The target is the Holliday junction resolvase RecU from Halobacteroidaceae: MGYNINYANRGQNLENMIETSNQQYSFQQRALIQKIPTPVKVLNINSRTGKITNGFYKKKSTVDYIGVYNGVSIAFDAKETSIKTRFDLSNVKQHQHKYLKQWNDNGGIGFLIIYFNKLDELYYLPFQLLDDYWQGMLQGGRKSIPYQEIAQKEFLIGSKGLVLVDYLSIVDKIIADKDNYNS

The starting design is a 71-residue minibinder: MGPLTDQEKRVLAYRGRLHLENLEFLINAYNEAKEAGDEETAEIARQEIIQAIKELIDFIIGATQLSKARQ

Backbone model:
Amino acid sequence: MGYNINYANRGQNLENMIETSNQQYSFQQRALIQKIPTPVKVLNINSRTGKITNGFYKKKSTVDYIGVYNGVSIAFDAKETSIKTRFDLSNVKQHQHKYLKQWNDNGGIGFLIIYFNKLDELYYLPFQLLDDYWQGMLQGGRKSIPYQEIAQKEFLIGSKGLVLVDYLSIVDKIIADKDNYNS
Amino acid sequence: MGPLTDQEKRVLAYRGRLHLENLEFLINAYNEAKEAGDEETAEIARQEIIQAIKELIDFIIGATQLSKARQ
Repeated sequence: MGYNINYANRGQNLENMIETSNQQYSFQQRALIQKIPTPVKVLNINSRTGKITNGFYKKKSTVDYIGVYNGVSIAFDAKETSIKTRFDLSNVKQHQHKYLKQWNDNGGIGFLIIYFNKLDELYYLPFQLLDDYWQGMLQGGRKSIPYQEIAQKEFLIGSKGLVLVDYLSIVDKIIADKDNYNS
Repeated sequence: MGPLTDQEKRVLAYRGRLHLENLEFLINAYNEAKEAGDEETAEIARQEIIQAIKELIDFIIGATQLSKARQ
């Protein structure tokens, strides 16, 4: 396995690395996972009043990435943080959590990809782990997920072949574990 | 893997609808800019329409190829 590529030295932002990986999955005919097409933000400013009139569609009803892989439906957001010790839940909007919950409740696989940019590490965050902390926060508990809860070996995203951000290798393990548990 | 599941097909149909909604928005933005005489905004919208069509074609090709691979 060709994991442990230094993402910071590639000169690409996280979105571009995920888009390139998704294109490679599609080229390989393994999956079709794409960013939700966002309506172009056309900002029109009335020069007399200074009011913004825009044709901007609000994109907050879903997550950024949706697709299909190997019999399952995939939905995720990508998040980036400069904090080394935790992932603040304020990075996740309520509609994103709600969408991922509904996705999981309907038999899909929902998650976050978290890039710790000061550590140059990418992690798959399962929805259940996000939801455990989210529910705790709603009951007055902590408002973040500790780094150690995220930085587990089985969540570490690496590269594989031509796929720069190989999150589907982790999805494969989740699918395999479900099959073993249910058999 | 077998054929695309019903859930996978519904997700692909949903994605197709999102492509069409984006294109409709861009066409409306172009028309509104032209009616306002805002040629700079109209040119931006025109370029985004062309890009959205390319993305829709890529989606159709990808969905067709995936469906054939899953037969």

The binder's two helices lie across RecU strands bearing Leu32, Gln34, Ile66 and Val68, and reach loops around Pro37, Phe56 and Gly71. Every structure and outcome here is computed, and none is measured. Below, residues belong to the binder unless marked as RecU's.

## Mutant 1

Problem: Make a call on T5S with H19L: keep, cut or indifferent?

Solution: Keep; predicted binding improves, and this becomes the current lead. In the opening loop, Ser5 hydrogen-bonds to the backbone of RecU Gly71, which threonine only grazes. On helix 1, Leu19 replaces histidine against RecU Pro37, plausibly a better nonpolar match. Either mutation could be responsible.

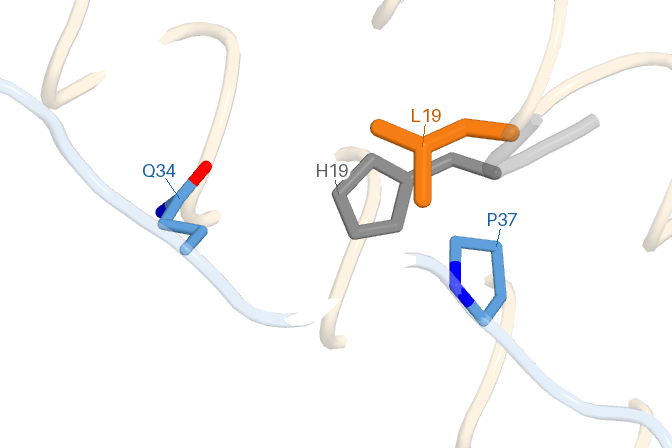
H19L beside RecU Gln34 and Pro37, with the old side chain gray, the new orange and target residues blue. Dashes in these pictures mark polar contacts in a single prediction; the text counts only contacts that most of the models share.

## Mutant 2

Problem: Determine whether predicted binding rises after M1Y and E48Q.

Solution: No, it falls. Tyr1 keeps methionine's contact with RecU Asn70 and adds RecU Arg30 and Tyr69. On helix 2, however, neutral Gln48 loses glutamate's salt bridge to RecU Lys41, which may outweigh the extra packing.

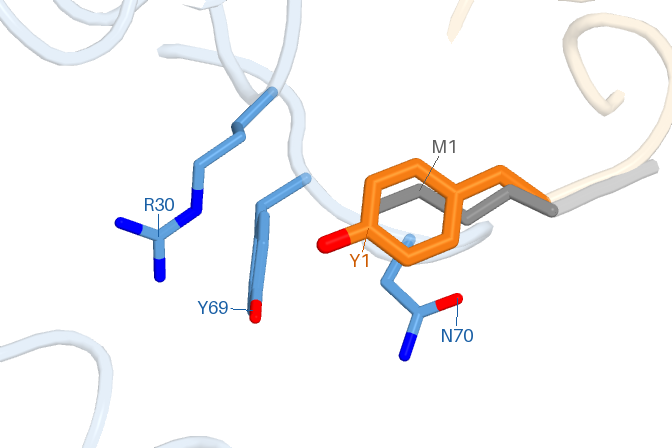
M1Y with RecU Arg30, Tyr69 and Asn70.

## Mutant 3

Problem: Is it correct that F25T with F59R outperforms the current lead?

Solution: No; it is predicted to underperform badly. No reliable pose emerges. In the lead, Phe25 on helix 1 nestles among RecU Pro39, Phe56, Tyr57 and Lys58, while Phe59 on helix 2 covers RecU Leu32. Small threonine and charged arginine probably cannot replace that packing.

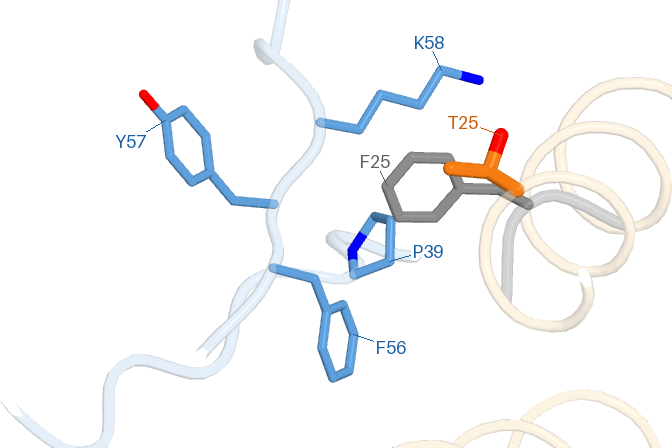
F25T, overlaid on the earlier pose, with RecU Pro39, Phe56, Tyr57 and Lys58.

## Mutant 4

Problem: Would A45I with L66F be a gain or a loss for binding?

Solution: A large predicted loss. On helix 2, Ile45 meets RecU Phe56 as alanine does, and Phe66 presses on RecU Ala31, Leu32 and Val68, which leucine only brushes. Glu8 and Tyr14 lose hydrogen bonds, suggesting that the added bulk shifts the binder.

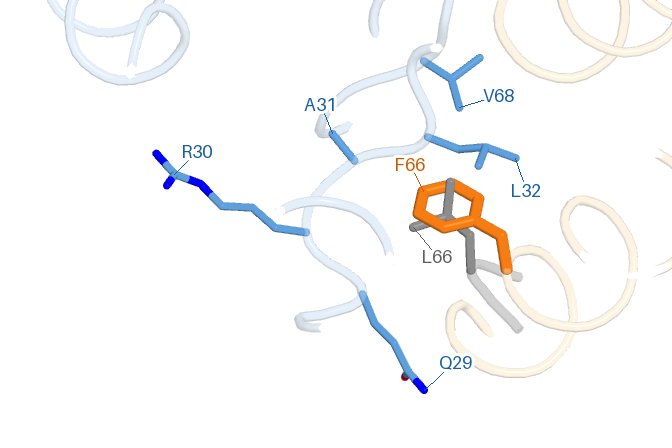
L66F with RecU Ala31, Leu32 and Val68.

## Mutant 5

Problem: Keep, cut or indifferent: what is your call on E48R with Q65E?

Solution: Cut; modelled binding worsens. Arg48 gives up the salt bridge to RecU Lys41 and may repel that lysine, while Phe25 and Leu26 lose some packing. Position 65 on helix 2 hardly reaches RecU Gln29 in either form.

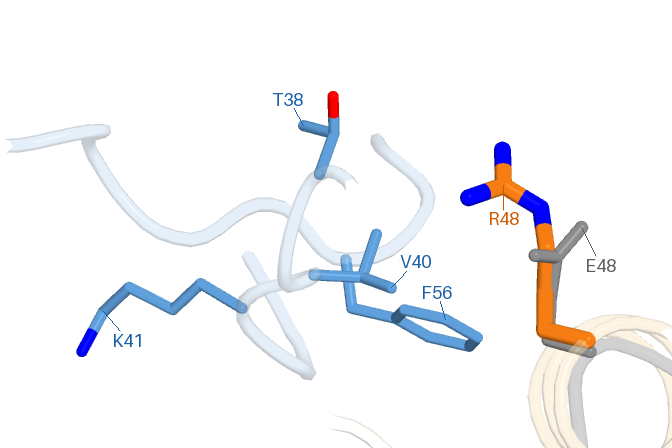
E48R with RecU Val40, Lys41 and Phe56.

## Mutant 6

Problem: Determine whether predicted binding rises after M1L and E8I.

Solution: No, it falls steeply. The binder cannot be placed with confidence. In the lead, Met1 touches RecU Asn70, and Glu8 on helix 1 hydrogen-bonds to the backbone of RecU Tyr69, Asn70 and Gly71. Isoleucine's side chain cannot form such bonds, a likely cause.

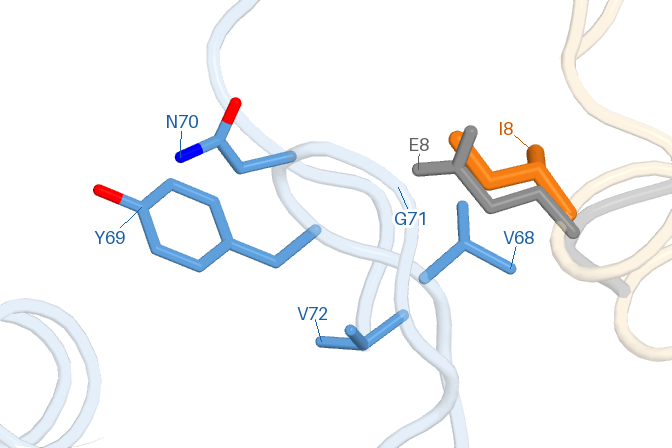
E8I, overlaid on the earlier pose, with RecU Val68 through Val72.

## Mutant 7

Problem: Is it correct that L18Y with R70H outperforms the current lead?

Solution: No; its predicted binding is far worse. There is no dependable pose to inspect. Leu18 on helix 1 rests against RecU Ile36, where tyrosine may be too large. Arg70, at the end of helix 2, only skims RecU Asn70 and Gly71, making it the weaker suspect.

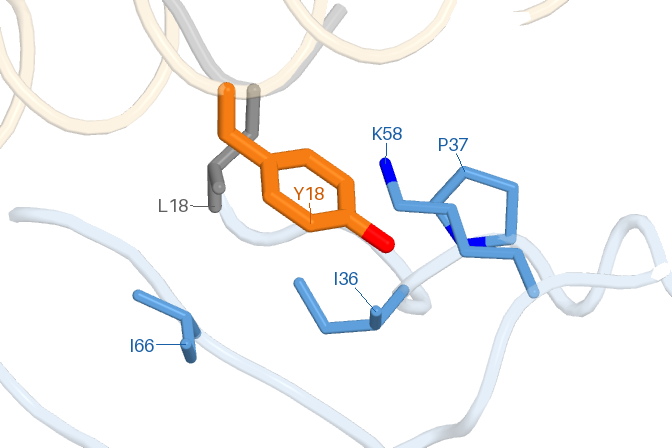
L18Y with RecU Ile36, Pro37, Lys58 and Ile66.

## Mutant 8

Problem: Would I44W with G62L be a gain or a loss?

Solution: Neither; computed binding is about the same. On helix 2, Trp44 trades isoleucine's contacts with RecU Lys41, Leu43 and Phe56 for RecU Val40. Leu62 packs against RecU Leu32, which glycine scarcely reaches. Leu26, Ala45 and Glu48 lose some packing, so gains and losses may cancel. Neither mutation is kept.

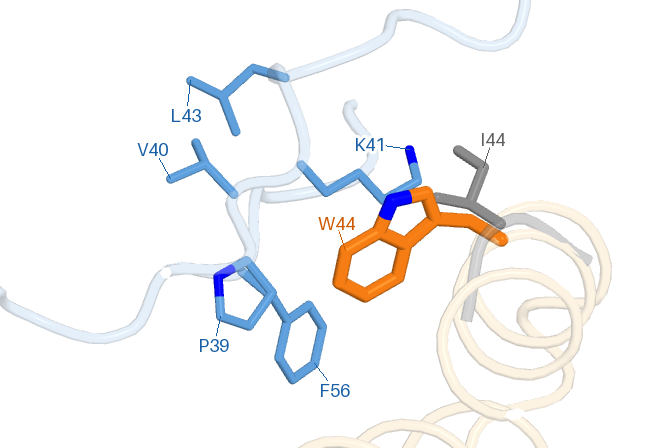
I44W with RecU Val40, Lys41, Leu43 and Phe56.

## Mutant 9

Problem: Make a call on D38T with T41N: keep, cut or indifferent?

Solution: Indifferent; predicted binding is roughly flat, and the lead stands. Asp38, between the helices, grazes RecU Asn54, and Thr41 on helix 2 lies against RecU Gly55. Neither replacement holds a steady contact, so these interactions seem dispensable.

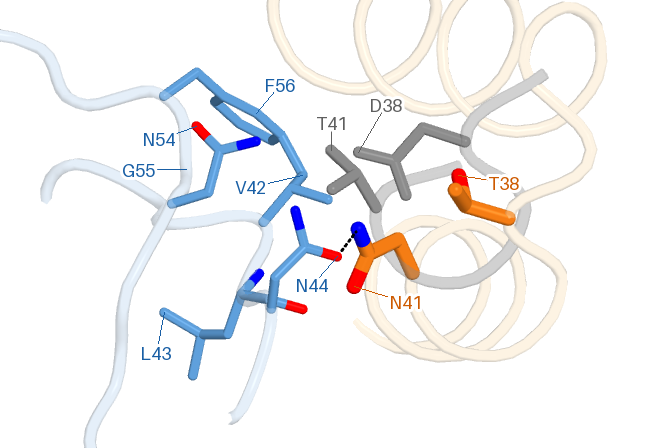
T41N and D38T with RecU Asn54, Gly55 and Phe56.

## Mutant 10

Problem: Determine whether predicted binding rises after E40Q and F59S.

Solution: No, it drops sharply. On helix 2, Gln40 loses glutamate's hydrogen bond to RecU Asn54. Ser59 gains one to RecU Gln34 but abandons phenylalanine's packing against RecU Leu32, probably a poor exchange. Met1, Ser5 and Gln7 also shed contacts.

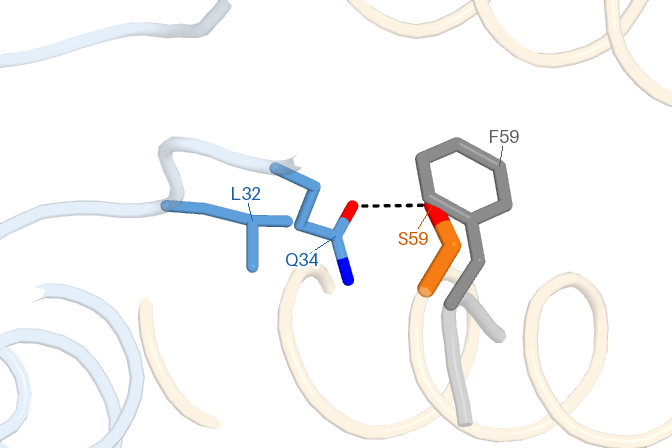
F59S with RecU Leu32 and Gln34.

## Mutant 11

Problem: Is it correct that G2P with E48Q outperforms the current lead?

Solution: No; it is expected to underperform. Loop position 2 makes no lasting contact either way. Gln48 still touches RecU Phe56 and bonds to the backbone of RecU Val40, but this apparently does not make up for the lost salt bridge.

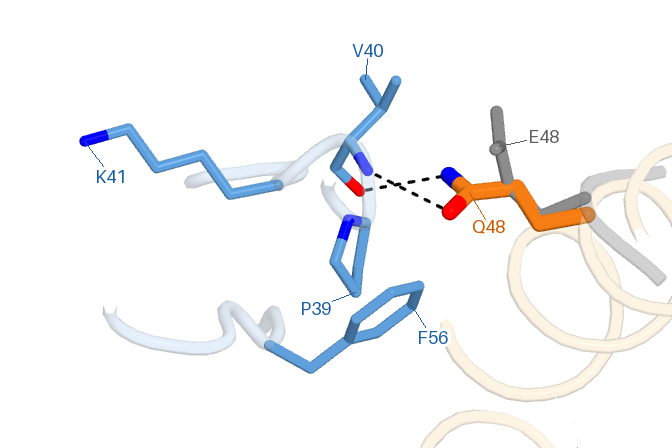
E48Q with RecU Val40, Lys41 and Phe56.

## Mutant 12

Problem: Would T41S with F59L be a gain or a loss?

Solution: A large computed loss. Ser41 lets go of RecU Gly55, Leu59 only brushes RecU Leu32 and Gln34, and Glu8 loses hydrogen bonds. Since mutant 9 tolerates losing the Thr41 contact, removing the Phe59 ring is the likelier cause.

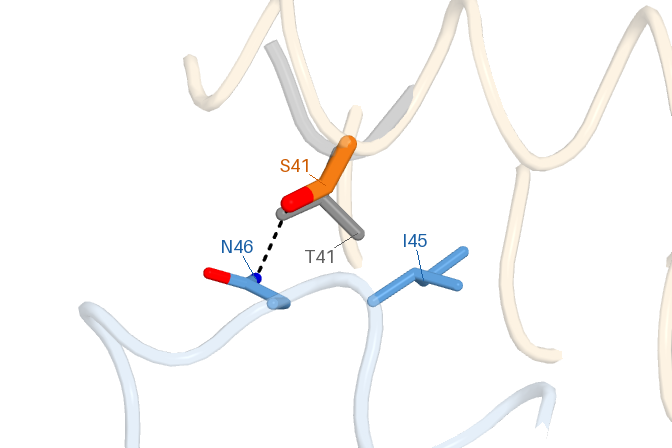
T41S, with the old binder overlaid on the new pose, beside RecU Ile45 and Asn46.

## Mutant 13

Problem: Keep, cut or indifferent: what is your call on E8L with E48D?

Solution: Cut; predicted binding worsens greatly. No trustworthy pose is found. Leucine, like isoleucine, cannot reproduce the Glu8 hydrogen bonds to RecU's backbone. Asp48 keeps its negative charge but may be too short to reach RecU Lys41.

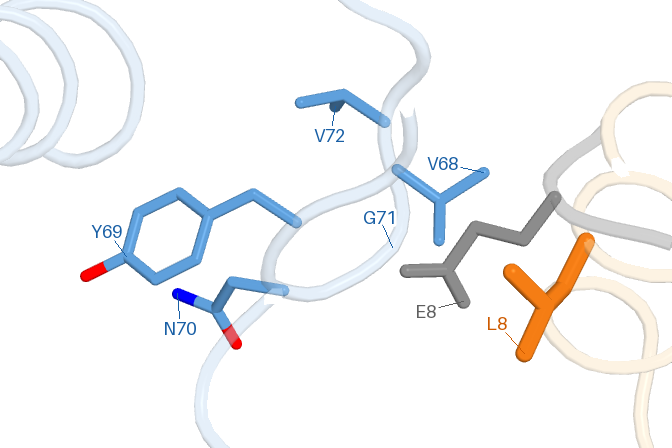
E8L, overlaid on the earlier pose, with RecU Val68 through Val72.

## Mutant 14

Problem: Determine whether predicted binding rises after Y14F and L66M.

Solution: No, it falls a long way. On helix 1, Phe14 still meets RecU Ile66 but lacks the hydroxyl that bonds to RecU Tyr99. Met66 settles against RecU Gln29 and Ala31, which leucine only skims. The missing bond is a plausible cause, though both mutants that alter Leu66 fare badly.

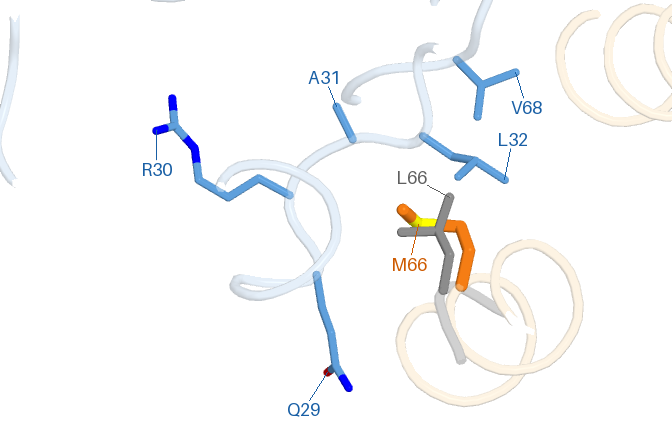
L66M with RecU Gln29, Ala31 and Leu32.

## Mutant 15

Problem: Is it correct that R15I with G62K outperforms the current lead?

Solution: Yes; its predicted binding is far better, and it takes the lead. On helix 1, Ile15 gives up arginine's hydrogen bonds to RecU Gln34 and the RecU Lys35 backbone, and packs against RecU Gln34 and Ile66. Lys62 reaches RecU Ser26 and Leu32, where glycine offers little. Leu19 and Phe59 also gain contact with RecU Gln34. A compact nonpolar residue at 15 may let the helices sit closer, but neither mutation is tested alone.

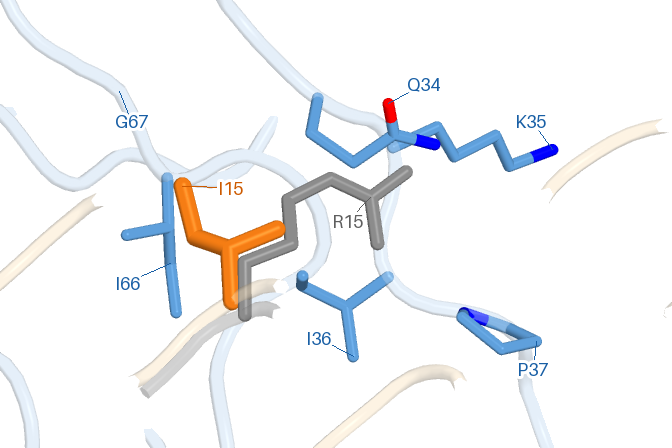
R15I with RecU Gln34, Lys35 and Ile66.

## What RecU wants from a binder

The best design, predicted to bind far better than the start, carries T5S, R15I, H19L and G62K: MGPLSDQEKRVLAYIGRLLLENLEFLINAYNEAKEAGDEETAEIARQEIIQAIKELIDFIIKATQLSKARQ

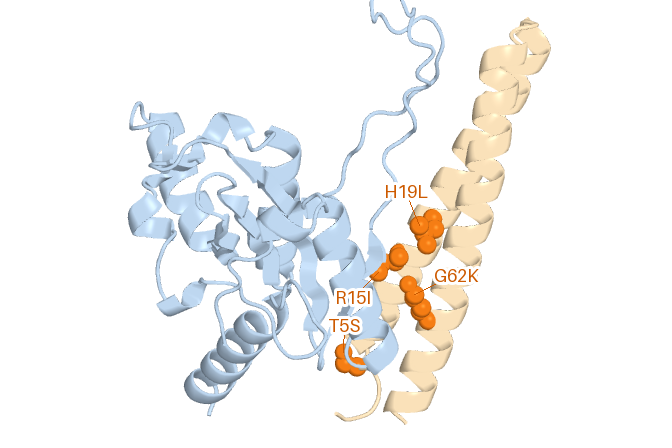
The final complex, with RecU pale blue, the binder pale orange and side chains that differ from the start as orange spheres.

Because the mutations come in pairs, single-position lessons are inferences. The predictions favor a nonpolar core: aliphatic residues at 15, 18 and 19 around RecU Gln34, Ile36 and Pro37, with aromatic Phe25 by RecU Phe56 and Phe59 over RecU Leu32. They also favor a long side chain such as lysine at 62, at least alongside Ile15.

Around that core, they favor hydrogen bonds from Ser5 and Glu8 to the backbone around RecU Gly71, and from Tyr14 to RecU Tyr99. Glutamate is preferred at 48, although its salt bridge is absent from the final model. Positions 38 and 41 appear tolerant.

The predictions argue against nonpolar residues at 8, extra bulk at 18, 45 or 66, neutral or positive residues at 48, and removing the rings at 25 and 59.